The target is carbonyl reductase [NADPH] from Echinococcus.

Target sequence: MLTTDSTAPFGEQARVTIATNYTATVKMCTGLLPLMAKDSRLVNVASTMAAMMLLCSMSKEMAAKFKSHLSLHELDELMASLIAFITLKHAEVGDHEKAGFSNSAYGMSKVGLWRATSILAEKFKSHPRHILINSCCPGYVDTDMTNHKGHKTVLEGADTPVYLATLPKDATEPFGQFVNERHVADVDKECPL

Starting antibody Fv, with heavy (HC) and light (LC) chains each numbered sequentially: VH: EVQLLESGGGLVQPGGSLRLSCAASGFTVNDVFMSWVRQAPGKGLEWVSTILPHEGRIYDAESVKGRFTISRDNSKNTLYLQMNSLRAEDTAVYYCAKLPVIYYDGGVGVFFDPWGQGTLVTVSS VL: QSALTQPRSVSGSPGQSVTISCTGTRSEYRNLDFISWYQQHPGKAPKVIIYDVSTRPSGVPDRFSGSKSGNTASLTISGLQAEDEADYYCSARYKGQLLFGGGTKVTVL

Predicted starting complex, target first:
Amino acid sequence: MLTTDSTAPFGEQARVTIATNYTATVKMCTGLLPLMAKDSRLVNVASTMAAMMLLCSMSKEMAAKFKSHLSLHELDELMASLIAFITLKHAEVGDHEKAGFSNSAYGMSKVGLWRATSILAEKFKSHPRHILINSCCPGYVDTDMTNHKGHKTVLEGADTPVYLATLPKDATEPFGQFVNERHVADVDKECPL
Amino acid sequence: EVQLLESGGGLVQPGGSLRLSCAASGFTVNDVFMSWVRQAPGKGLEWVSTILPHEGRIYDAESVKGRFTISRDNSKNTLYLQMNSLRAEDTAVYYCAKLPVIYYDGGVGVFFDPWGQGTLVTVSS
Amino acid sequence: QSALTQPRSVSGSPGQSVTISCTGTRSEYRNLDFISWYQQHPGKAPKVIIYDVSTRPSGVPDRFSGSKSGNTASLTISGLQAEDEADYYCSARYKGQLLFGGGTKVTVL
């Protein structure tokens, strides 16, 4: 979800966006996973925008850190550094780019969700309840949040999340993966254009 | 003030090579999407190639793939287009353009703003 | 052959409205993303007038508007003025490619 207060300084908008999309979701995941039933499914809605941030918006060095082996605590620290980075970039761009730049905090929150999902999946890899933990992209959906510019209907946008949530009880895959259009995708290999 | 200034155009024989330059000011070339777009005399616009920021992933139009190479020199804040194996149909005005970025839930949107004034490449015997 | 189809020309009298369509020419271009429109006067570089389907950059008059319905994008110029006489190009993004329409000449009668 994008921040709703467009009159706040961009740094504050970015912090609210990260707190809402990343921090709250990870806290919910860590609280719920110990309580989830056998053969449950956890699906975090990320975005191919995570790939766009890794390829286009952050330095090669920062992107490598996000792809490295991380604890949740290390990921939180990296997300804080990212807020500082995007705030600086916003101050440096012109008017046209500032208008389009507001989604970058949202995109960075989706990088966080993608990584948190894989970290949580590894922690629960051998858990006896066999909980499948994945992230996905719903595509560009026609909603109020996209100002109805998305080409997918709400039902089409729900397809991949529902697919992951309804995997057969005996399924072992996908696990700890990013899933786009029902297929395991490598975030690093997505095409930004 | 953002400015783009193309140079390096001229007359070249079929099969020849040419390198175009685009000197940029008012922004850092490494931090943005940059493109070449061409326009044959009396014809429409045709996208040629785009280089992404930082890592520098490249996307080319099929008509030039393997023959043209977009690149940049960050120390000079300059974009280049190396054109090899030139053909008569490559005759065009070549524009350099900066691509502002819109991040959205399905990916990245770009558009061309600003454009340079162009440099003419003529491929003729 | 352009990947996006535009009419070759449209014309109108001062004060009238004209609309330029932009439609994908192949089935794989059905769900075009990030429609933008460019105005080009003779001998000049193109200039963006609409991006992201319907957004006007600062300095572009509000008589220019963009929309999309299905696989067709439209640029409308209302209150047509002499300086609107130019070539107009649509552009869209598709899977590693940036596409342009063939261009439309707007003539002000």

All structures and effects on binding described here come from computation, not measurement.

## Variant 1: HC T50N, LC N31L

Together, HC T50N and LC N31L are predicted to weaken binding severely. In the starting design, HC T50 rests against target L193 and LC N31 against target H151. The variant cannot be placed on the target with confidence, so its contacts are unknown and neither swap can be singled out. The starting sequence remains the working design.

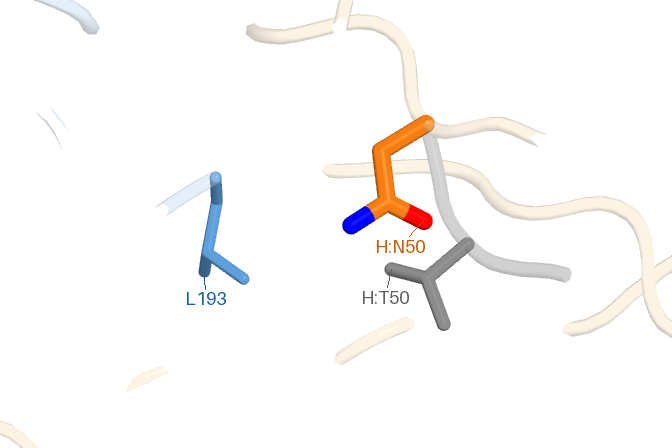
HC T50N near target L193, with the old side chain in gray, the new one in orange and target residues in blue. Only one of the repeated predictions is pictured each time, with dashes for its possible hydrogen bonds; the text follows the consensus of the predictions, so the two can differ.

## Variant 2: HC P100S

HC P100S, in CDR-H3, is predicted to be neutral. The proline only grazes target E97, and serine holds no lasting contact, though HC H54 now meets target C56. Neither small residue seems to contribute much here, and the swap is not kept.

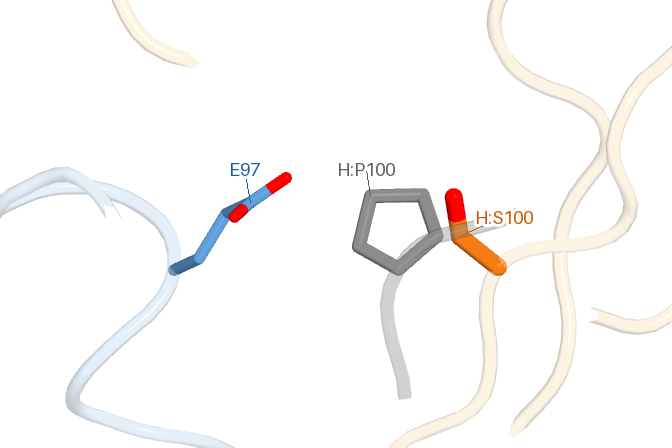
HC P100S beside target E97.

## Variant 3: HC T50F, HC L52W

Pairing HC T50F with HC L52W is predicted to be strongly deleterious. HC T50 originally lies against target L193, and HC L52 against target C56 and P192. No reliable complex emerges with the two aromatic rings. They may crowd an already filled patch, but the working design stays as it is without a structure to confirm that.

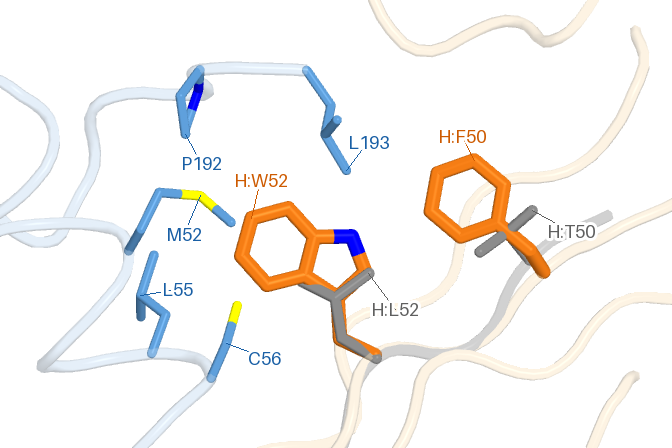
HC T50F and L52W among target M52, L55, C56, P192 and L193.

## Variant 4: HC G106Y

The swap HC G106Y is predicted to leave binding about the same. This CDR-H3 glycine skims target T48 and Y140, whereas tyrosine settles against target G139 and Y140. A large ring evidently fits, but its added contact brings no net gain. Glycine stays.

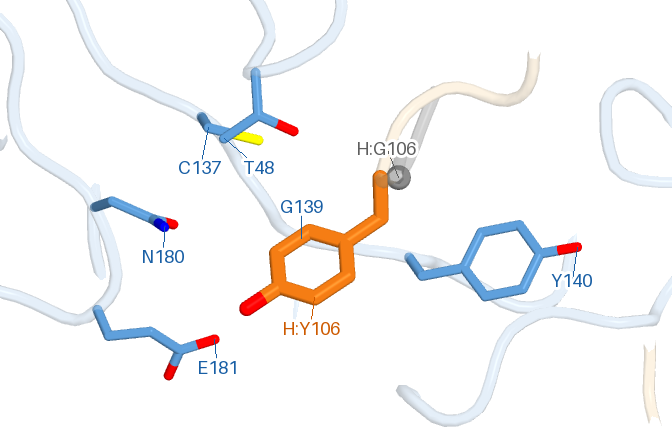
HC G106Y with target T48, G139 and Y140.

## Variant 5: HC L52F

On its own, HC L52F is predicted to weaken binding. Phenylalanine keeps the leucine's contacts with target C56 and P192 and also reaches target L193. However, HC T50 and Y59 lose L193, and HC I102 loses target G100, while HC F33, H54 and V108 pick up other contacts. The ring appears to displace its neighbors, so leucine is retained.

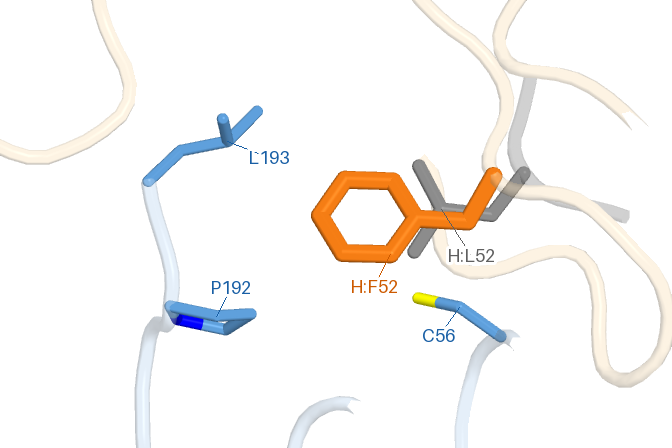
HC L52F against target C56, P192 and L193.

## Variant 6: HC Y59L, HC F111Q

HC Y59L plus HC F111Q is predicted to be neutral. Leucine preserves the tyrosine's contacts with target C191 and L193 but not P192, and glutamine gives up the phenylalanine's contact with target H96. HC D31 gains target K89, while some hydrophobic contacts elsewhere lapse. Neither aromatic ring seems essential in this setting, but the pair is not adopted.

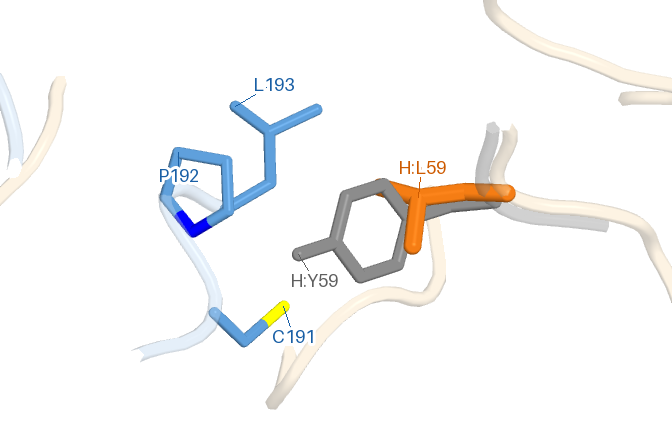
HC Y59L next to target C191, P192 and L193.

## Variant 7: HC P100Y, HC Y103F

The combination of HC P100Y and HC Y103F is predicted to strengthen binding. Where proline hardly reached target E97, tyrosine hydrogen-bonds to the backbone of target H96 and G100, a reach that serine lacked. HC F103 keeps the old contacts with target M49, M52 and M53 and the backbone hydrogen bond to target N103, and now leans on target C56 instead of N103.

A ring without a hydroxyl plausibly suits this sulfur-rich, nonpolar patch, although the credit cannot be divided between the swaps. Both enter the working design.

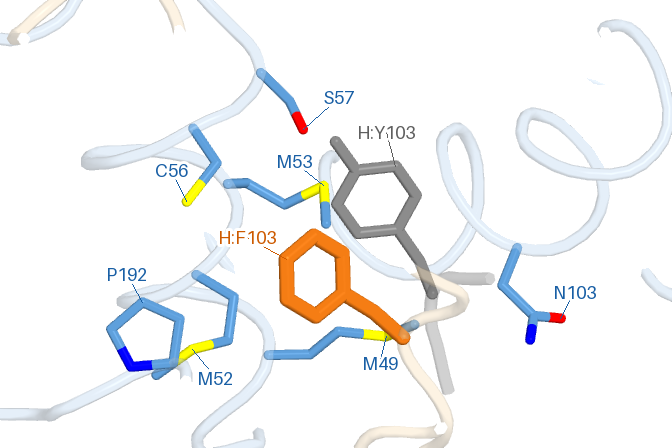
HC Y103F among target M49, M52, M53, C56 and N103.

## Variant 8: HC Y104H, HC G106R

A large loss of binding is predicted for HC Y104H with HC G106R. Beforehand, HC Y104 lies against target Y140, and HC G106 brushes target S47, T48, G139 and Y140. The variant's placement is too uncertain to show new contacts. Since tyrosine was tolerated at HC 106, bulk alone is an unlikely cause; arginine's charge or the loss of HC Y104 may matter. Both swaps are dropped.

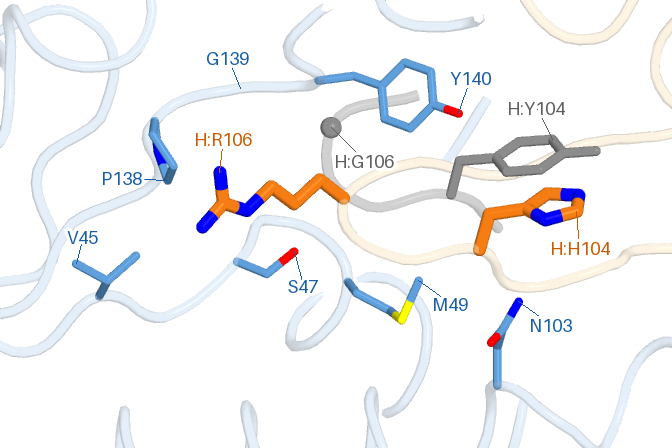
HC Y104H and G106R near target S47, M49, N103, G139 and Y140.

## Variant 9: HC F111Y

HC F111Y is predicted to be beneficial. In the working design the phenylalanine no longer contacts the target consistently, and neither does the tyrosine. Elsewhere, HC Y100 comes to rest on target H96, and LC L98 gains target L193 as HC F33 loses it. The effect may be indirect, through loop positioning, but the contacts do not settle this. The swap is carried forward.

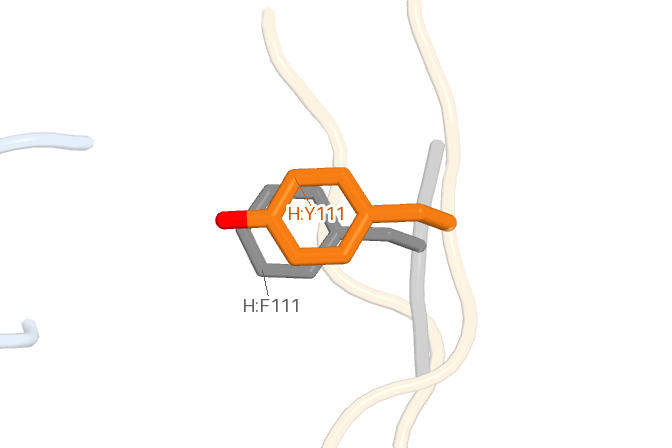
HC F111Y, with no target residue close enough to draw.

## Variant 10: HC G107I, HC V108M

Introducing HC G107I and HC V108M is predicted to weaken binding sharply. The original residues only graze target Y140 and P192, respectively. Isoleucine now presses on Y140, and methionine on target M52, P192 and L193. Meanwhile HC F33 loses target P192, HC L52 loses target L55 and HC F103 loses target C56. The extra bulk may wedge better contacts apart, and the pair is set aside.

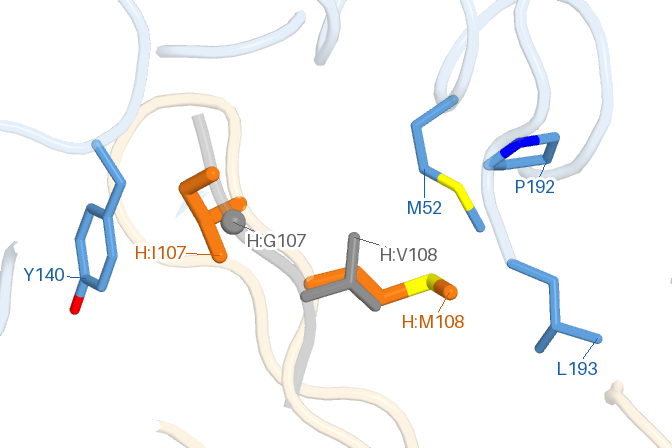
HC G107I and V108M with target M52, Y140, P192 and L193.

## Variant 11: HC Y100E, HC F103Y

HC Y100E together with the reversion HC F103Y is predicted to be highly deleterious. Glutamate gives up the tyrosine's hydrogen bond and ring contact with target H96, and only brushes target K98. Its charge may also sit poorly near target E97. HC Y103 still holds target M49, M52 and N103 but lets go of M53 and C56. Either loss could contribute, so HC Y100 and F103 both stay.

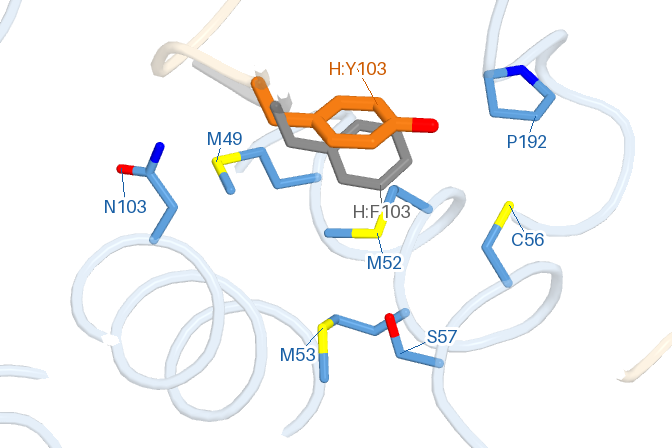
HC F103Y among target M49, M52, M53, C56 and N103.

## Variant 12: HC F103P, LC G96S

With HC F103P and LC G96S, binding is predicted to weaken. Proline retains target M49 and M52, and a backbone hydrogen bond to target N103 is still modelled, but the ring's contacts with target M53 and C56 disappear. LC G96 had a backbone-to-backbone hydrogen bond with target L193, whereas serine only skims target C191 and L193. Both sites appear to lose something useful, and neither swap is kept.

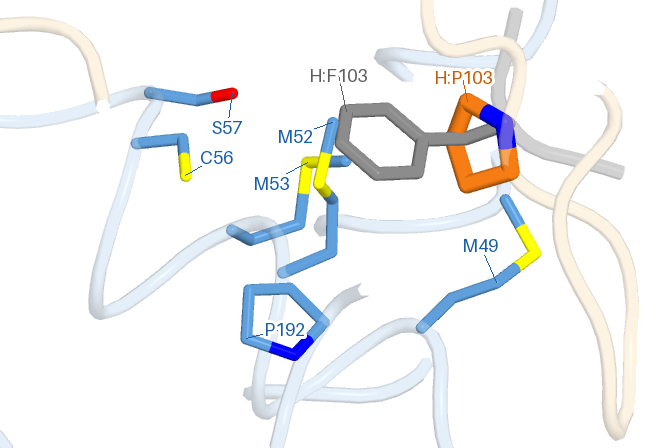
HC F103P facing target M49, M52, M53 and C56.

## Variant 13: HC Y59S, HC D113S

The pair HC Y59S and HC D113S is predicted to weaken binding greatly. Tyrosine covered target C191 and L193, while serine scarcely reaches L193. At HC 113, a marginal contact with target H96 is lost. Given that leucine was tolerated at HC 59, lost hydrophobic bulk is a plausible cause, though a role for the aspartate cannot be excluded. The working design is unchanged.

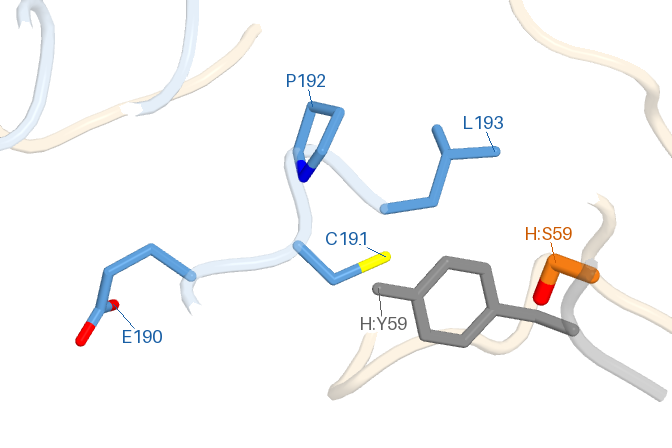
HC Y59S near target E190, C191, P192 and L193.

## Variant 14: LC D33L, LC R93K

LC D33L combined with LC R93K is predicted to be beneficial. The CDR-L1 aspartate barely met target H151, whereas leucine nestles against both target Y140 and H151. In CDR-L3, lysine lies against target L193 as arginine did, and HC D31 gains contact with target K89. A nonpolar side chain against two rings is an appealing explanation, but it is not tested alone. Both swaps join the working design.

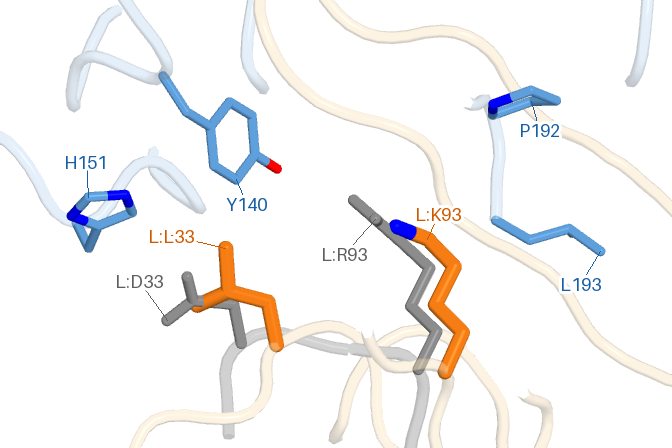
LC D33L and R93K with target Y140, H151, P192 and L193.

## Variant 15: HC G106A

HC G106A is predicted to be deleterious. Glycine lightly touches target S47, T48, G139 and Y140, and alanine only Y140 and H151. HC L52 also loses target L55, and HC V108 loses target M52. Perhaps any side chain shifts this loop, and tyrosine, tried in an earlier background, offset that with contacts that alanine cannot make. Glycine is retained.

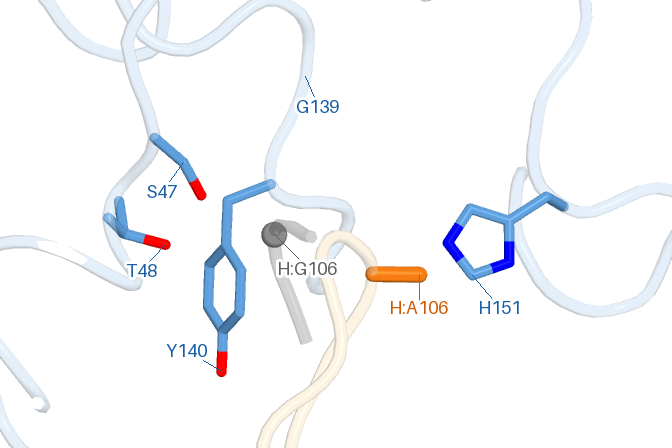
HC G106A near target S47, T48, G139, Y140 and H151.

## The final design

The best design overall is variant 14, carrying HC P100Y, Y103F and F111Y with LC D33L and R93K. It is predicted to bind far more strongly than the start, through a confidently modelled interface.

Final sequence: VH: EVQLLESGGGLVQPGGSLRLSCAASGFTVNDVFMSWVRQAPGKGLEWVSTILPHEGRIYDAESVKGRFTISRDNSKNTLYLQMNSLRAEDTAVYYCAKLYVIFYDGGVGVYFDPWGQGTLVTVSS VL: QSALTQPRSVSGSPGQSVTISCTGTRSEYRNLLFISWYQQHPGKAPKVIIYDVSTRPSGVPDRFSGSKSGNTASLTISGLQAEDEADYYCSAKYKGQLLFGGGTKVTVL

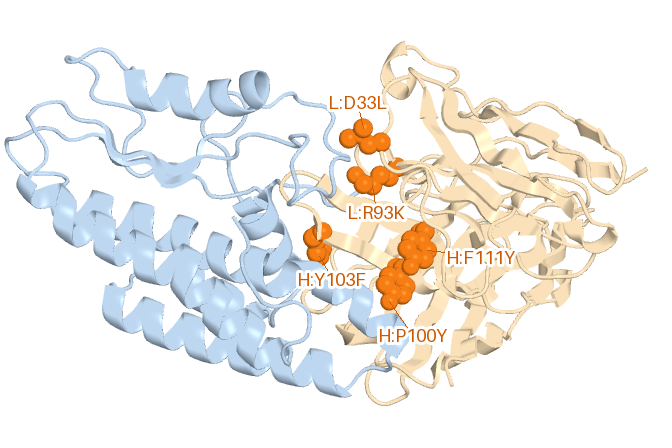
The final complex, with the target in pale blue, the binder in pale orange and side chains that differ from the start as orange spheres.

## What the target wants

The predictions favor nonpolar cover for target M49, M52 and C56, supplied by phenylalanine at HC 103, whose backbone also bonds to target N103. Beside it, they favor a tyrosine at HC 100 that reaches the backbone of target H96. Tyrosine at HC 111 is preferred too, apparently indirectly.

Target C191, P192 and L193 are enclosed by HC F33, T50, L52 and Y59, with backbone hydrogen bonds from LC K95 and G96. Here the models favor leucine over an aromatic ring at HC 52, and a sizeable hydrophobic residue at HC 59. Around target Y140 and H151 they favor HC Y104 and a nonpolar LC 33. Polar anchors persist without having been varied: HC D105 with target S47 and Y106, and HC K98 with target E97.

The predictions argue against added bulk at HC 50, 52, 107 and 108, alanine at HC 106, and glutamate at HC 100 or arginine at HC 106, although most of these were tried only in pairs. New contacts appear worthwhile only when the established ones largely survive.